User: A phenylalanine on a helix, with glutamates and basic residues nearby, marks the binding site on this DUF6362 domain-containing protein from Rhodobacterales. How does the starting nanobody meet it?

Target: MTDWTPDLVEERLAEAAFVLKRLPEPRRQGYFSTWPEMVYSFADKVGQEPRPMRVLPSPLAISRMEETLTWTACLEPIDGKIVWMKAHGERWKEICWAVGLQRSAAHQHWQFGISVIALTLNRRRFNRNMSKRRVIELAAGA

Starting nanobody: QVQLQESGGGLVQAGGSLRLSCAASGNIKGLYPVGWYRQAPGKEREFVAAILSRDRTDYADSVKGRFTISRDNAKNTVYLQMNSLKPEDTAVYYCASGGERYWGQGTQVTVSS

The two are predicted to dock like this:
């Protein structure tokens, strides 16, 4: 069983965002048609990319991206949006503006989101009434 | 803000080898994925290879089996080992990070026949 850390989760999310932005427009739209609402706003921004490279990602890269895209299903909409914007490489200024939060709050939501994903992937139990700080500490192995 | 500096380009004969380096500095948190791209005169910039995560790489079909991307985390440097070079590989090579938000200045690779 893989021991997922928040850092490994972050790396895979960034990988997925990178692969997604390199897909042709029709294929990207296919992924967004069944996704949670917060992913639609991310998809709109991705669709405004500069002219893409002509070389498609490998089948394995696409398969890993598809797996990773399911991970945010366990998150509240605001946490999922922050996690995906960060994975896409958005600056904290842009993220804060998009979700209406101060930097410290947005950063905590982000840490919480990746921590929840890590705990879920490790099949570790946690109390959903725990504070965000406690969940973050648990995911870091404290 | 990530700063990227390519090096290792030059003139090489067909069939030869060259290793490019992409050294990263500044705020390197979230440096990966890192990709290599190239642009030949009169052509659009094209994807060459990327290191997507600790254990995942991706390559353009035209370079598979000849090029290898790797990283040295201690030096915050990504390498592109280019073997069995062909004249068609002649281009300016760029590295990019942060979802292609940060680019180096490029390094020229020239493969003579």
């Amino acid at each position: 069983m893989t021991d997922w850390t928040p850092d490994l989760v972050e790396e895979r999310l960034a990988e997925a965002a990178f692969v997604l932005k390199r897909l042709p427009e029709p294929r990207r739209q296919g992924y967004f048609s069944t996704w949670p609402e917060m992913v639609y706003s991310f998809a709109d921004k991705v669709g405004q990319e500069p002219r893409p490279m002509r070389v498609l990602p490998s089948p394995l890269a696409i398969s890993r991206m598809e797996e990773t895209l399911t991970w945010t299903a366990c998150l509240e909409p605001i946490d999922g949006k922050i996690v995906w914007m960060k994975a896409h490489g958005e600056r904290w200024k842009e993220i804060c503006w998009a979700v209406g939060l101060q930097r410290s709050a947005a950063h905590q939501h982000w840490q919480f989101g990746i921590s929840v994903i890590a705990l879920t992937l490790n099949r570790r139990r946690f109390n959903r009434n725990m504070s965000k700080r406690r969940v973050i500490e648990l995911a870091a192995g404290a | 803000q990530v700063q990227l500096q390519e090096s290792g380009g030059g003139l090489v004969q067909a069939g030869g080898s060259l290793r490019l380096s992409c050294a990263a500095s500044g705020n390197i948190k979230g440096l990966y994925p890192v990709g290599w791209y190239r642009q030949a005169p009169g052509k659009e910039r094209e994807f060459v290879a990327a290191i997507l995560s600790r254990d995942r790489t991706d390559y353009a079909d035209s370079v598979k089996g000849r090029f290898t991307i790797s990283r040295d985390n201690a030096k915050n440097t990504v390498y592109l080992q280019m073997n069995s070079l062909k004249p068609e590989d002649t281009a300016v090579y760029y590295c990019a990070s942060g979802g292609e938000r940060y680019w180096g200045q490029g390094t020229q690779v020239t493969v003579s026949s």

Expert: That residue is the target's F18, and the binder's P33, A50, L52 and E100 rest against it. The binder's CDR2 also reaches target E11, E15 and S58, while its framework covers target M53 and V55. Numbering runs sequentially along each chain, without an antibody scheme. All structures and outcomes here are model predictions, untested by experiment.

User: Each round alters the incumbent, the best binder so far. Is the variant with D58->E and G99->N a poorer binder than the start?

Expert: No, it is predicted to bind better, and becomes the incumbent. In CDR2, E58 keeps a hydrogen bond to target S58, though it loses aspartate's other contacts there. In CDR3, N99 trades glycine's backbone hydrogen bond to target K21 for packing on F18. Covering more of that ring may help, but neither substitution can be credited alone.

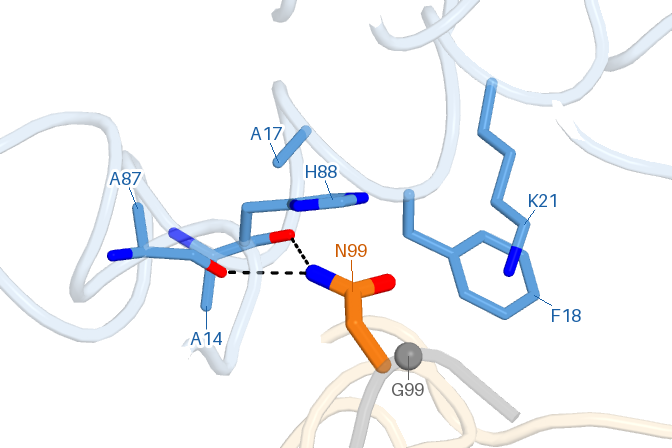
G99->N near target A14, F18 and K21, with the old side chain gray, the new one orange and target residues blue. These views use one predicted model apiece and draw its polar contacts as dashes; the text goes by what most predictions agree on, which may be fewer bonds.

User: If I introduce L52->R, does binding go down?

Expert: Yes, it is predicted to drop sharply. The CDR2 leucine lies against target E15 and F18, and the arginine variant has no reliable pose. Although a glutamate is nearby, this spot probably needs a compact hydrophobic group beside the ring.

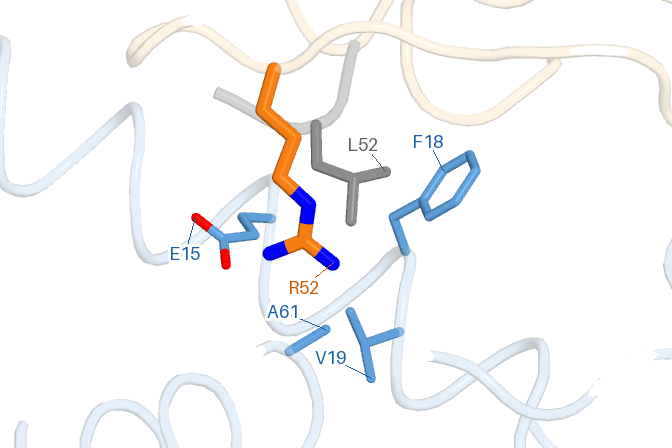
L52->R laid onto the earlier design's pose, with target E15, F18, V19 and A61.

User: Is it true that K29->E would leave binding unaffected?

Expert: No, predicted binding rises, and E29 is carried forward. This CDR1 position gives up a salt bridge to target D7. The glutamate instead packs against target K86 and W110 and hydrogen-bonds to W92 and H107, a lysine and ring NH groups that plausibly suit a carboxylate.

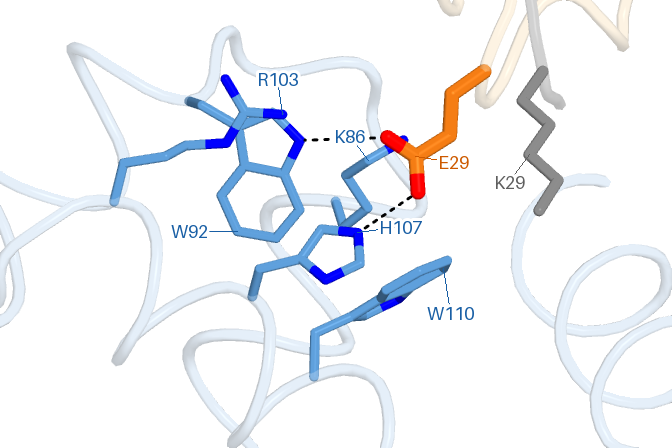
K29->E with the old binder laid onto the new pose, near target K86, W92, H107 and W110.

User: Tag the variant carrying P33->I and R101->Q as better, worse or tie.

Expert: Worse, by prediction, so the incumbent stays. In CDR1, I33 keeps proline's contacts with target A14 and F18 and adds E15. In CDR3, Q101 loses arginine's salt bridges to target E90 and E94 and only grazes G89 and R91. The pose shifts, and either substitution could be responsible.

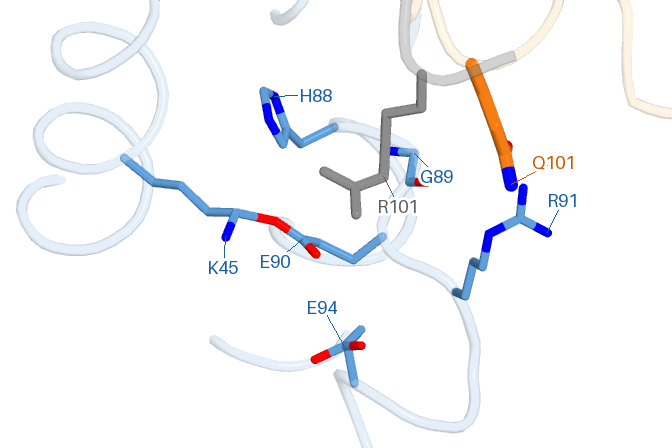
R101->Q near target G89, E90, R91 and E94.

User: Would S53->W with E100->Q tighten or loosen the grip?

Expert: Loosen it greatly, the model predicts. CDR2's S53 hydrogen-bonds to target E15, whereas the tryptophan, in a shifted pose, lies by target S63, E66, E67 and T70. CDR3's E100 forms salt bridges with target K21 and R22, while neutral glutamine finds no lasting partner. Two polar anchors go at once, so the blame cannot be divided.

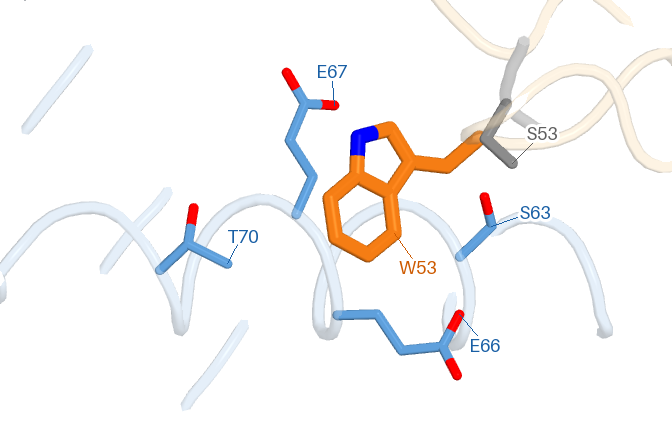
S53->W with the old binder laid onto the new pose, near target S63, E66, E67 and T70.

User: Is the variant with E58->D and N99->R a poorer binder than the incumbent?

Expert: Yes, a far poorer one in the prediction. In the incumbent, E58 hydrogen-bonds to target S58, and N99 now bonds to target A17, K21 and R22 and touches H88. The variant has no dependable pose. Aspartate was accommodated at the start, which casts suspicion on an arginine near those basic residues, but this round does not isolate it.

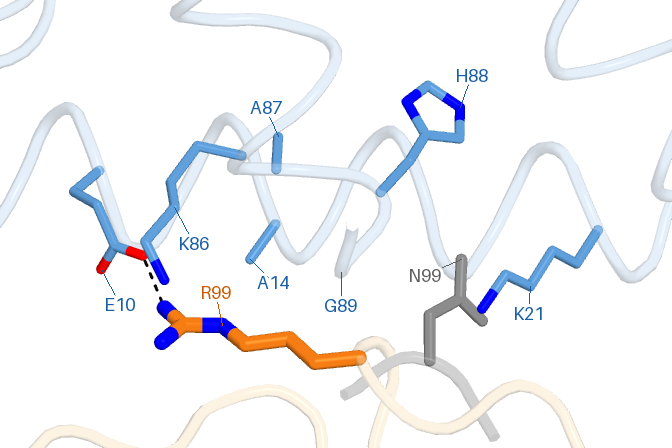
N99->R near target K21, K86, H88 and G89.

User: If I introduce S53->H alone, does binding go down?

Expert: Yes, predicted binding drops steeply. Serine's hydroxyl bonds to target E15, and with histidine the model cannot place the binder confidently. Histidine can also donate a hydrogen bond, so its bulk or geometry is the likelier problem.

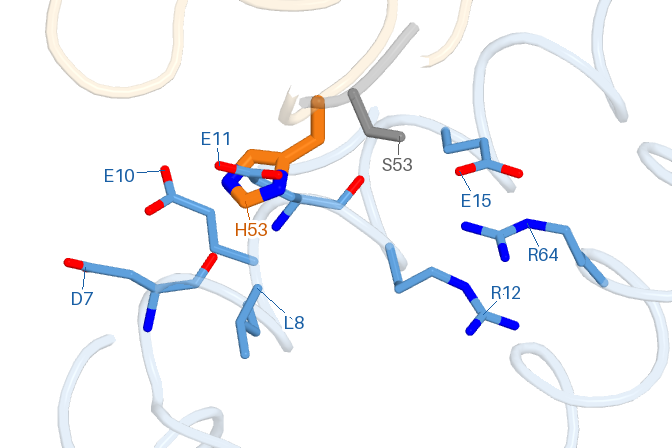
S53->H laid onto the earlier design's pose, with target E11, R12, E15 and R64.

User: Is it true that R56->V would leave binding unaffected?

Expert: No, binding is expected to rise, and V56 joins the incumbent. The CDR2 arginine touches target E15, L60 and R64 and hydrogen-bonds to S58, but puts its positive charge close to that of R64. Valine still packs on target E15 and R64. Relief from repulsion probably outweighs the lost contacts.

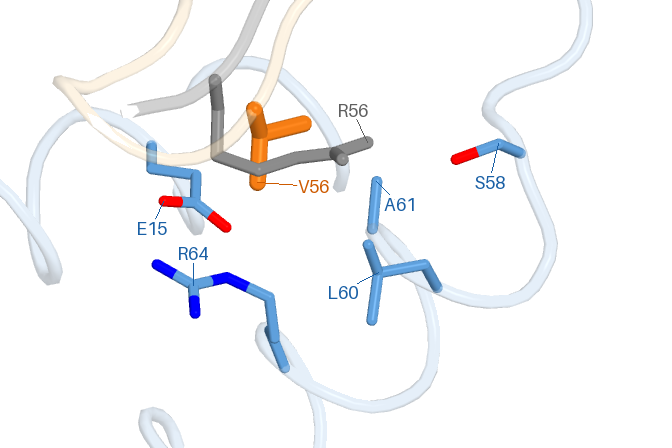
R56->V near target E15, S58, L60 and R64.

User: Tag R54->H as better, worse or tie.

Expert: Worse, by a wide predicted margin. CDR2's R54 packs on target L8 and holds E11 through both a salt bridge and a backbone hydrogen bond. Histidine, shorter and mostly neutral, merely brushes them. The salt bridge from binder D55 to target R64 also disappears, suggesting that R54 steadies the whole loop.

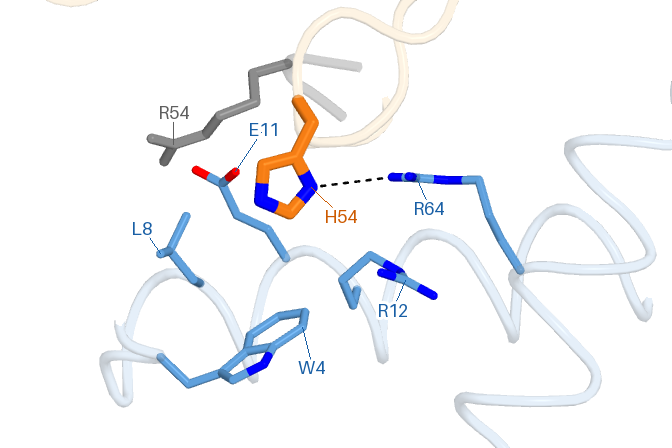
R54->H near target L8, E11, R12 and R64.

User: Would P33->W tighten or loosen the grip?

Expert: Loosen it severely, according to the prediction. Proline sits against target A14 and F18, and the tryptophan variant yields no trustworthy pose. A large indole may not fit so close to the helix, and CDR1 also loses proline's rigidity.

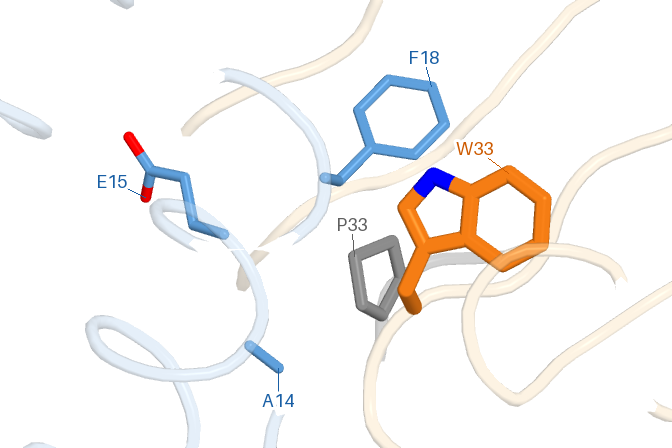
P33->W near target A14, E15 and F18.

User: Is the Y32->R variant a poorer binder than the incumbent?

Expert: No, it is modelled as a better binder and takes over. The CDR1 tyrosine only packs on target E11. Arginine lies along target E10, E11 and A14 and forms salt bridges with D7 and E10, while binder R54 gains one with D7. A long, positive side chain appears well matched to this acidic stretch of helix.

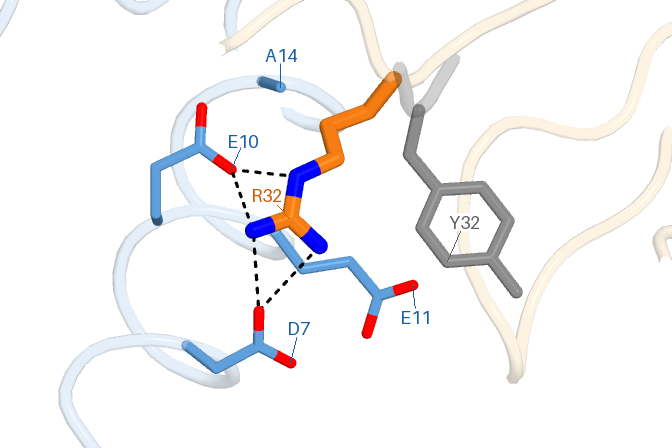
Y32->R near target D7, E10, E11 and A14.

User: If I introduce R101->Y, does binding go down?

Expert: Yes, it drops heavily in the prediction. Arginine's salt bridges to target E90 and E94 vanish, tyrosine scarcely reaches G89, and the pose moves. As with the earlier glutamine, an uncharged residue fails to engage these glutamates, and here that single substitution suffices to do harm.

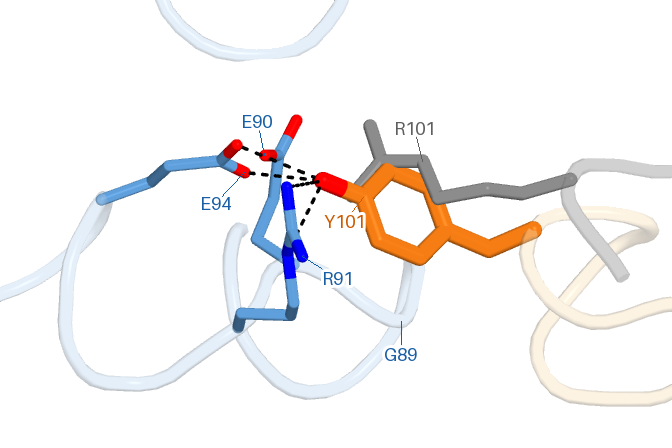
R101->Y near target G89, E90, R91 and E94.

User: Is it true that E58->R would leave binding unaffected?

Expert: No, computed binding falls a long way. E58 now packs on target P57 and S58 and hydrogen-bonds to both the side chain and backbone of that serine. The arginine variant has no credible pose. Aspartate and glutamate have both made such bonds, so the loop probably prefers an acceptor to a bulky donor.

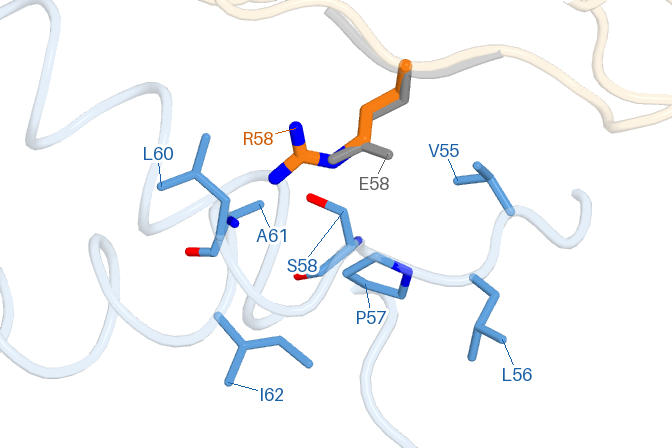
E58->R laid onto the earlier design's pose, with target V55, P57, S58 and A61.

User: Tag S53->G as better, worse or tie.

Expert: Worse, and the predicted loss is large. Serine packs on target E11 and E15 and hydrogen-bonds to E15, whereas glycine hardly meets E15. Since tryptophan and histidine variants also fare badly, the position seems to need both a small size and the hydroxyl.

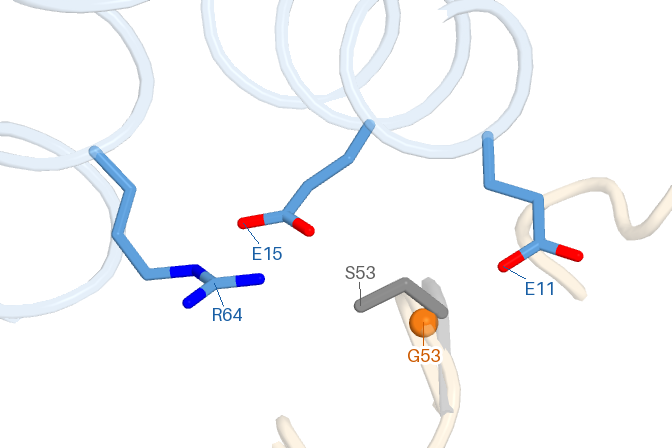
S53->G near target E11, E15 and R64.

User: Would Y102->H tighten or loosen the grip?

Expert: Loosen it, in the model. The CDR3 tyrosine only skims target R91, and histidine actually packs on it, so the local contacts do not explain the result. Elsewhere, binder R32 loses its packing on target E10 and A14, which may contribute.

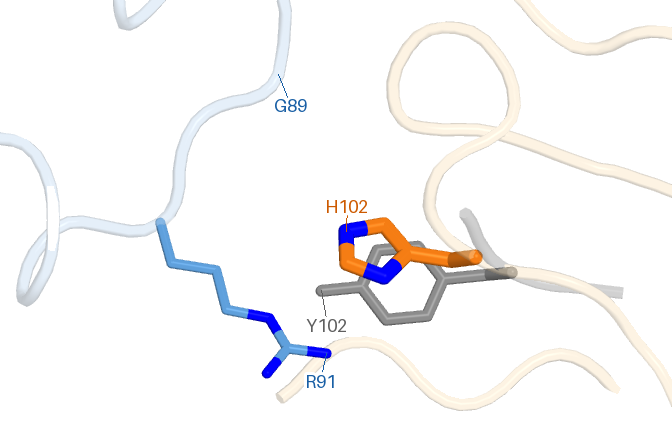
Y102->H near target G89 and R91.

User: Is the A50->I variant a poorer binder than the incumbent?

Expert: Yes, it is predicted to be much poorer. This CDR2 alanine touches target F18, and with isoleucine no convincing pose emerges. The methyl group probably fills the available room, leaving a branched side chain to crowd the ring.

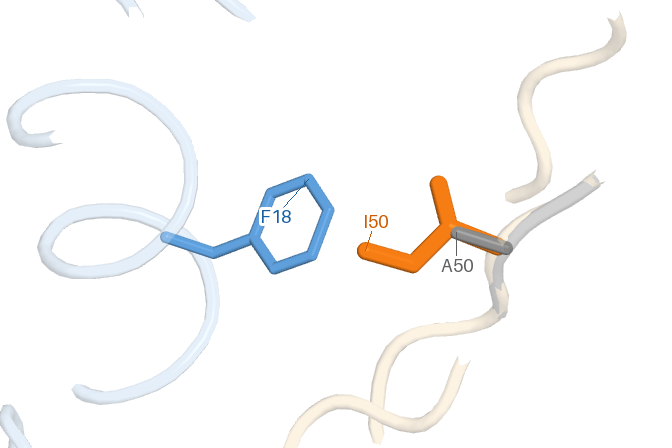
A50->I laid onto the earlier design's pose, with target F18.

User: If I introduce P33->L, does binding go down?

Expert: Yes, the predicted drop is large. Proline's packing on target A14 and F18 gives way to an unresolved pose. Isoleucine, in a double substitution, and tryptophan also come out behind, so proline's compact, rigid shape seems to matter more than added hydrophobic surface.

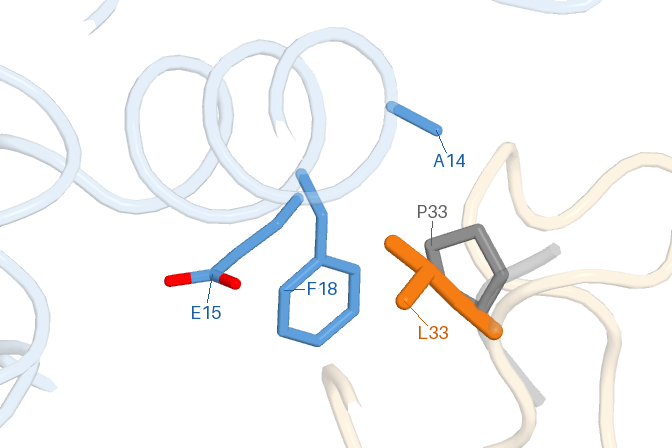
P33->L near target A14, E15 and F18.

User: Which design comes out best overall?

Expert: The incumbent from round 11, carrying K29->E, Y32->R, R56->V, D58->E and G99->N. It is predicted to bind far better than the start, with a confidently modelled interface.

Final nanobody: QVQLQESGGGLVQAGGSLRLSCAASGNIEGLRPVGWYRQAPGKEREFVAAILSRDVTEYADSVKGRFTISRDNAKNTVYLQMNSLKPEDTAVYYCASGNERYWGQGTQVTVSS

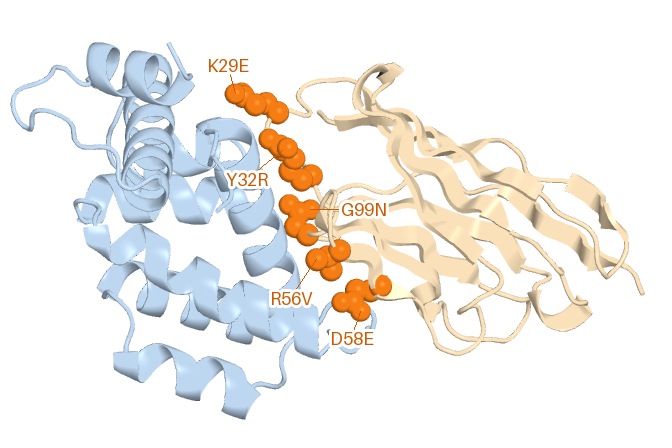
The whole final complex, with the target pale blue, the binder pale orange and side chains that differ from the start as orange spheres.

User: What does this target want from a binder?

Expert: The predictions favor a close, compact fit around target F18, supplied by binder P33, A50 and L52. Around that core they favor matched charges: binder R32 and R54 against target D7, E10 and E11, and binder R101 against target E90 and E94. Binder D55 and E100 pair with target R64 and R22, though neither is varied alone.

The favored polar contacts are a small hydroxyl at binder 53 for target E15, a carboxylate at 58 for target S58, and a glutamate at 29 for target K86 and H107. Binder N99 bonds to the backbone of target H88 and G89, while the framework covers target M53 and V55. A small neutral residue suits binder 56, and tyrosine is preferred to histidine at 102.

The predictions argue against extra bulk at binder 33, 50 or 53, glycine at 53, arginine at 52, 56 or 58, and giving up the positive charge at 54 or 101.